# Substitutions in a minibinder directed at RuvA

The target is RuvA from Microbacteriaceae, a subunit of the complex that drives Holliday junction branch migration; the sequence used may represent only part of the protein.

Target sequence: MISSLRGTVLSSSGSTVVLEVGGIGYSVAVTPQHALLLAPGHEASLRTKLIVREDDLALFGFEDEEGLQVFELLIGVTGVGPKSALGVLGHLTPGQIAQAIADEDDAAFRKVSGIGPKTAKLITVSLAGKLRVAPPPPRVRPCRPPRSATACATP

The site consists mainly of β-strands and loops. It presents hydrophobic side chains (I24, Y26, L50, V52, L57), a glycine turn (G22, G23) and an acidic loop (E54 to D56). The binder is a helical protein of 67 residues whose first two helices face this surface.

Starting design: SPELLIRYMRRQAEQARRNNGPPEALEHLAQMLLDHLEEQGEPEETRREAARRFQEIIRQFEREMAQ

The predicted pose of the binder on its target:
């Protein structure tokens, strides 16, 4: 089931967007980079997750399914709450998060407020193998494998 | 919990009243909250009770907007 909101941006500042849907302004927590891309008066579509805790209810919003899926995986890690998970996505793209986990680079997560050394390690251990790592583009490959018999042999 | 969602629904209904929003917006919100309860695996009886409470809030909103 895809959870999403589509409406008009009423305001966007810091890490909060107010999206008007049918005359109701929904306050949605987003990354600061995402908030900068949302202009008041324009239509936006957000992938959303409702987080209900004992004494708090909040909507979290993402540009796409990938960001939402990474957020959901992050909040499943002990010591990572919704605000910290949003903070991770504010510092690292989903691709960068997947790469950091694959590389066991827990230092990448320690930049985020609320994520200490123990929690950063738990992220890399708990999410190992659970995120797709986008294939890197070829960097310095003047010839391709299908042409290797000719191109790689002849400069 | 359903009670937290019911409080949230009431808060949004008050905002909609101040902004002269249409009752359809609250119907949409109610459906979002019910979908959340289903996604969380809440029992059908609990979801039906929440639905009844959401509809009571919408009916109260409609009465208040008609005054």

All structures and binding outcomes here are computational predictions, and none has been measured. Each round modifies the best design so far, called the template. Substitutions always refer to the binder.

## Round 1. M32->L and L33->Q

With M32->L and L33->Q, predicted binding comes out much weaker than for the template. In helix 2, M32 rests against target L5 and L33 grazes target L50. The variant has no reliably modelled pose. A polar glutamine may suit this hydrophobic patch poorly, but the two effects cannot be separated.

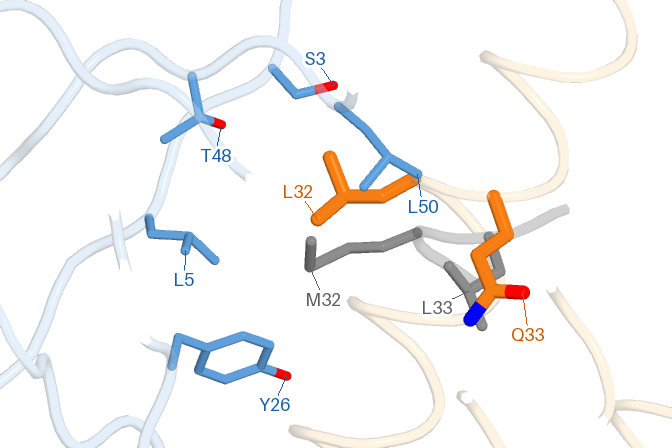
M32->L and L33->Q near target L5, Y26 and L50, with old side chains in gray, new ones in orange and target residues in blue. Throughout, dashed lines are the polar contacts of just the one model drawn; the text follows the consensus of the predictions, so the two can differ.

## Round 2. L4->E and L26->Y

Together, L4->E and L26->Y appear to impair predicted binding severely. Binder L4, in helix 1, lies against target D55 and D56, and L26, in helix 2, against target I24. The variant cannot be placed with confidence. Charge repulsion from the glutamate and crowding by the tyrosine are both plausible.

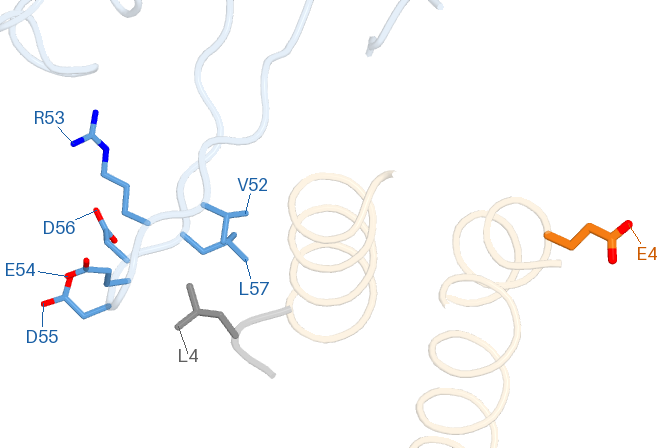
L4->E beside target D55, D56 and L57, with the variant overlaid on the template's pose.

## Round 3. L5->V and H36->Y

In the L5->V, H36->Y mutant, computed binding is diminished. Binder L5 covers target V52 and L57, while H36 meets target L50 and V52. The new pose is uncertain, but valine has less reach than leucine, and tyrosine may need more room than helix 2 has here.

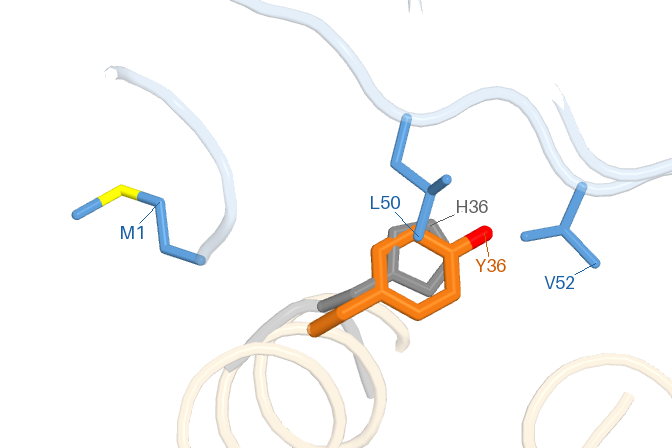
H36->Y with target M1, L50 and V52.

## Round 4. L33->I

Scored against the template, the L33->I variant is predicted to bind worse. L33 makes only marginal contact with target L50, and no dependable pose emerges for its isomer. The contacts do not explain the loss.

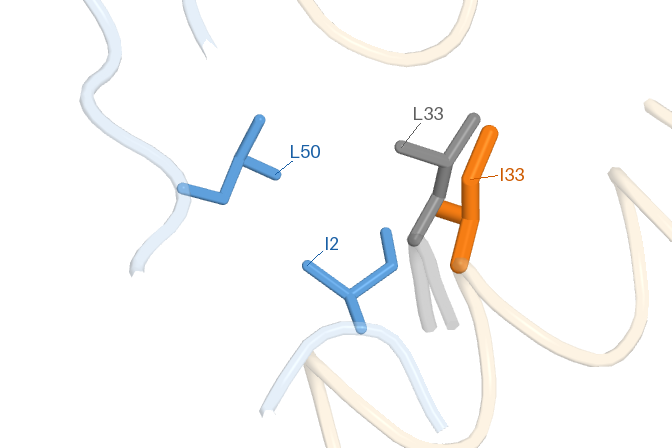
L33->I with target I2 and L50.

## Round 5. A25->S and H36->A

The affinity of the A25->S, H36->A variant is estimated to be higher than the template's. S25, early in helix 2, keeps alanine's contacts with target G22 and I24 and adds a hydrogen bond to the G22 backbone. A36 only brushes target L50 and V52. Binder Q40 now reaches target V52, while M32 leaves target L5.

The new hydrogen bond could help, as could removing bulk so that the helix settles differently. Both substitutions are carried forward.

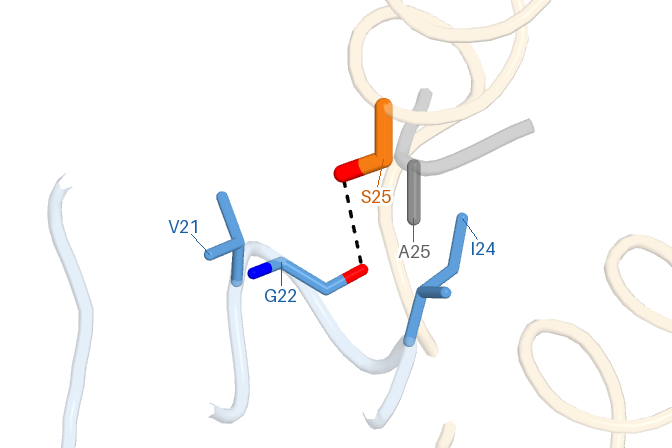
A25->S with target V21, G22 and I24.

## Round 6. A16->S and A36->G

The combination of A16->S and A36->G likely disfavors complex formation, by a large predicted margin. Like the alanine it replaces, S16 in helix 1 skims the target around G23 and I24. G36 loses the light contacts with target L50 and V52 and just reaches target M1.

Binder L26 gains contact with target I24, and binder E39 escapes the like charge of target E72, evidently without compensating. Both substitutions lower helix propensity, which may account for the result.

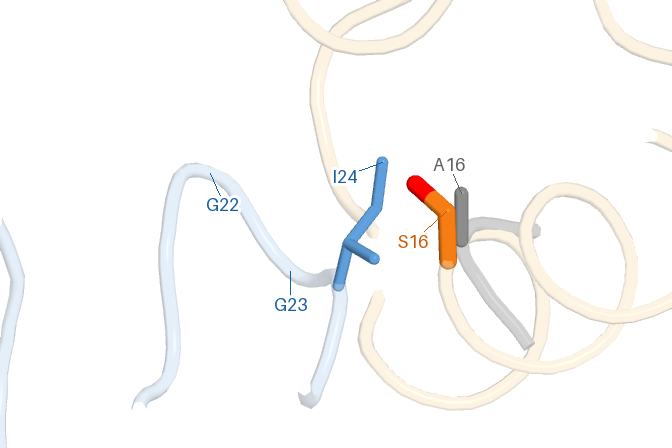
A16->S with target G22, G23 and I24.

## Round 7. L5->K and A36->L

With L5->K and A36->L, modelled binding is far weaker than for the template, and the pose is unresolved. Lysine brings a charge to the position covering target V52 and L57, and leucine restores bulk opposite target L50 and V52. Either could be responsible.

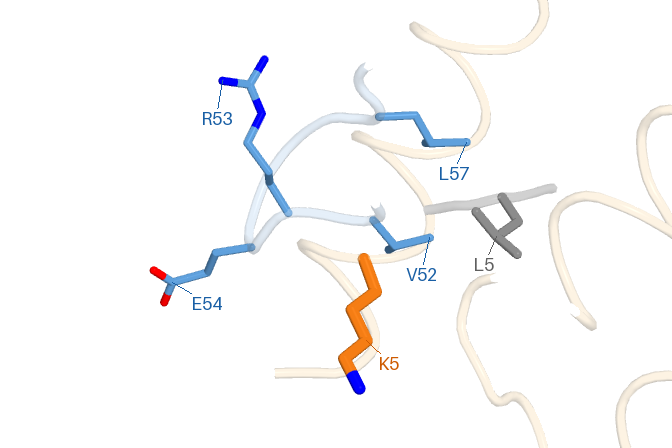
L5->K beside target V52, R53, E54 and L57, with the variant overlaid on the template's pose.

## Round 8. L29->M and L33->N

L29->M with L33->N appears to impair predicted binding greatly. In the template, L29 lightly contacts target Y26, and L33 grazes target L50 and L57. No trustworthy pose is obtained. As in round 1, position 33 becomes polar, suggesting that it needs a hydrophobic residue, although again a second substitution is present.

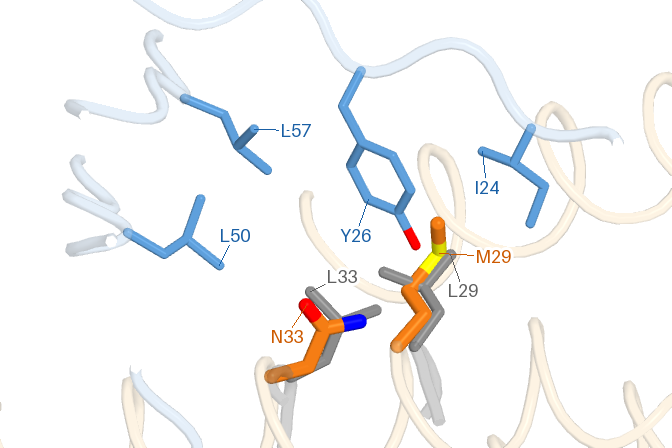
L29->M and L33->N with target I24, Y26, L50 and L57.

## Round 9. L4->E

In the single mutant L4->E, predicted binding is reduced. E4 stays against target D55 and D56 and forms a hydrogen bond to the D56 backbone, but loses leucine's contact with target L57. That bond probably cannot repay the cost of lost hydrophobic contact and a carboxylate beside two aspartates.

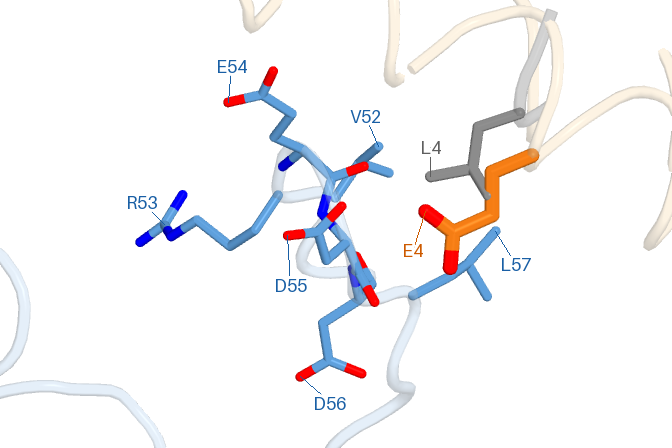
L4->E with target D55, D56 and L57.

## Round 10. L33->V

Compared with the template, the L33->V variant is judged better in predicted binding. Valine sits firmly on target L50, which leucine only grazed. Binder D35 gains a hydrogen bond to the target I2 backbone and L37 meets target V52, while binder L4 loses target L57. The shorter hydrophobic side chain may let helix 2 seat more snugly. V33 enters the template.

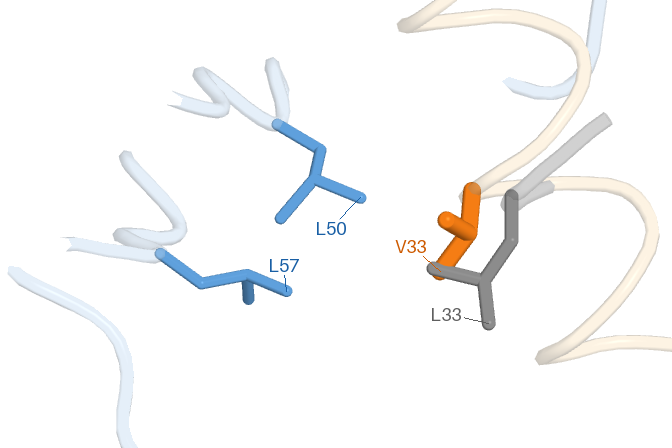
L33->V with target L50 and L57.

## Round 11. N19->G and D35->N

The affinity of the N19->G, D35->N variant is estimated to be far below the template's. N19, at the end of helix 1, hydrogen-bonds to the target G23 backbone, whereas glycine holds no stable contact. N35 loses aspartate's contact with target M1 and its bond to the I2 backbone, and binder Q31 also leaves target I2. Losing two polar anchors at once plausibly explains the drop.

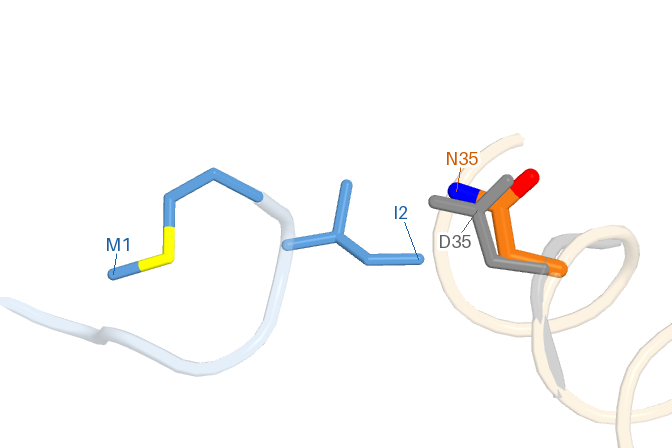
D35->N with target M1 and I2.

## Round 12. Y8->H and Q40->A

Y8->H with Q40->A is predicted to disfavor complex formation strongly. H8, in helix 1, still meets target L57, though with a smaller, more polar ring. Q40 both lies against target V52 and hydrogen-bonds to its backbone, and alanine does neither. Binder L29 also loses target Y26. Each substitution may contribute.

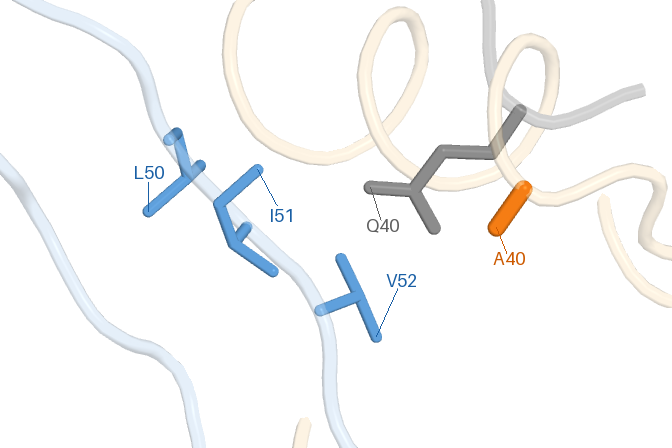
Q40->A with target L50, I51 and V52.

## Round 13. N19->S and Q40->E

With N19->S and Q40->E, computed binding comes out much weaker than for the template. S19 preserves the contact and backbone hydrogen bond with target G23. E40 loses the bond to target V52 and scarcely reaches that residue. This points tentatively to position 40, where glutamate lacks glutamine's hydrogen bond donor and puts a charge beside a hydrophobic side chain.

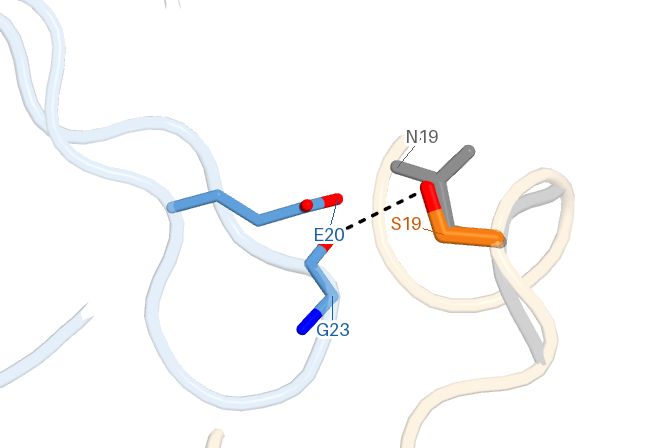
N19->S with target E20 and G23.

## Round 14. L29->F

L29->F appears to have little effect on predicted binding. Phenylalanine rests on target Y26 as leucine does, and binder M32 picks up target L59. The position seems to accommodate a larger hydrophobic group without profiting from it, and the template retains L29.

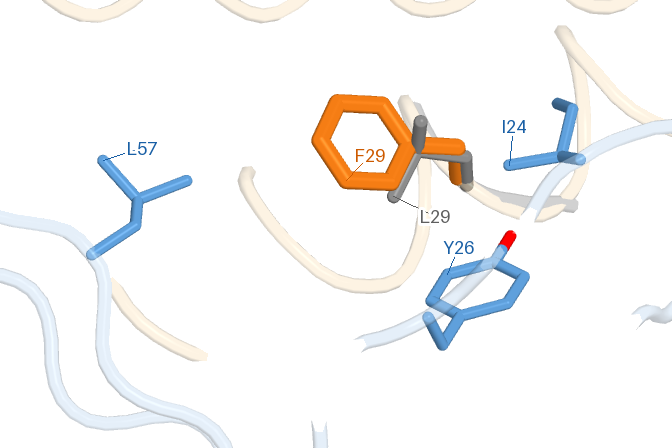
L29->F with target I24, Y26 and L57.

## Round 15. Y8->D

In the Y8->D mutant, predicted binding is sharply diminished. D8 still contacts target L57, but a short, charged side chain is probably a poor substitute for a ring over leucine. The effects spread: binder Q15 and A16 lose target I24, and L29 loses target Y26, although S1 gains a backbone hydrogen bond with target E54.

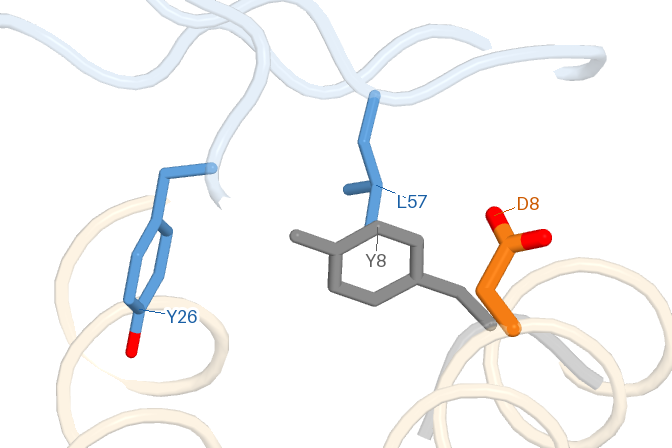
Y8->D with target Y26 and L57.

## Round 16. Q40->L

Against the template, the Q40->L variant is computed to bind worse. Leucine keeps the contact with target V52 but cannot hydrogen-bond to its backbone. Binder L37 also loses target V52, and A16 loses target I24. Together with the alanine and glutamate variants, this suggests that the amide matters beyond filling space.

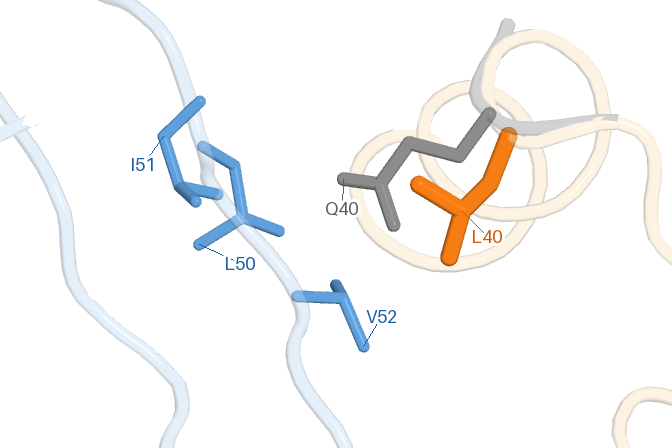
Q40->L with target L50, I51 and V52.

## Round 17. L4->F and V33->I

The affinity of the L4->F, V33->I variant is estimated to exceed the template's. F4 keeps the contacts with target D55 and D56 and extends to target L57, while I33 takes valine's place on target L50. Binder S1 forms a backbone hydrogen bond with target E54.

The ring's added coverage is a plausible cause, though neither substitution is isolated here. Isoleucine 33 was unfavorable in round 4, so its effect may depend on neighbors such as A36. Both substitutions are carried forward.

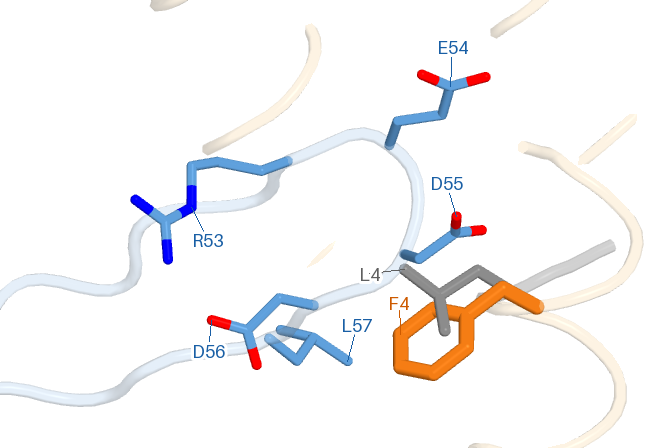
L4->F with target D55, D56 and L57.

## Round 18. L5->Q and Q15->N

L5->Q with Q15->N likely leaves complex formation about unchanged, by prediction. Binder Q5 keeps target V52 and trades contact with target L57 for a hydrogen bond to the R53 backbone. N15, in helix 1, loses glutamine's contact with target I24 and its bond to the G25 backbone, only brushing G23. The bond between binder S1 and target E54 also disappears. Gains and losses may cancel, and the template stands.

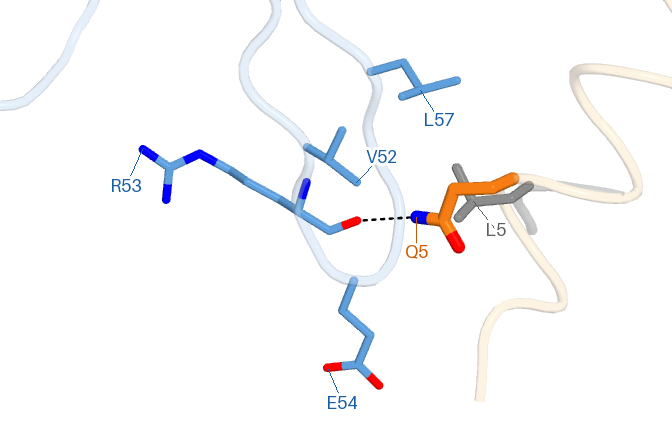
L5->Q with target V52, R53, E54 and L57.

## The final design

The best design is that of round 17, which differs from the start by L4->F, A25->S, L33->I and H36->A. Its predicted binding is far stronger, and its interface is modelled with confidence.

Final sequence: SPEFLIRYMRRQAEQARRNNGPPESLEHLAQMILDALEEQGEPEETRREAARRFQEIIRQFEREMAQ

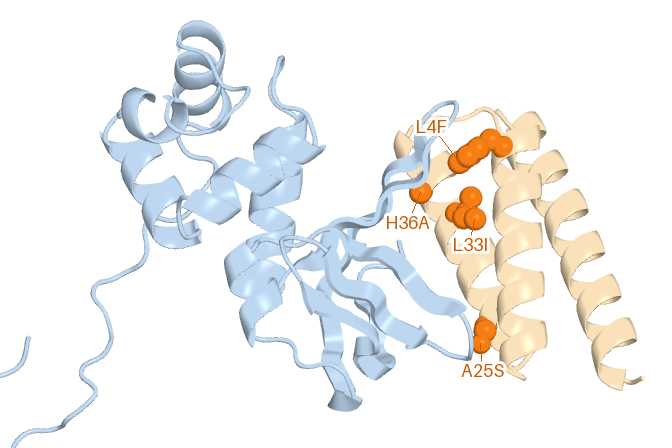
The final complex, with the target in pale blue, the binder in pale orange and side chains that differ from the start as orange spheres.

## What the predictions favor

The predictions favor hydrophobic coverage of target L50, V52 and L57. On binder helix 1, F4, L5 and Y8 provide it, although Q5 is tolerated alongside N15. On helix 2, they favor valine or, in the final context, isoleucine at 33, alanine at 36, and leucine or phenylalanine at 29 against target Y26, with M32 and L37 completing the surface.

Around this patch, the favored designs use polar side chains to bind the target backbone: Q40 to V52, S25 to G22, N19 to G23 and Q15 to G25. Of these, Q40 has the most direct support. Binder D35, beside target M1, is also worth keeping.

The predictions argue against acidic residues at binder positions 4 and 8, and against losing the amide at 40. On evidence from paired substitutions only, they also disfavor polar residues at 33, valine or lysine at 5, and either glycine or bulky side chains at 36.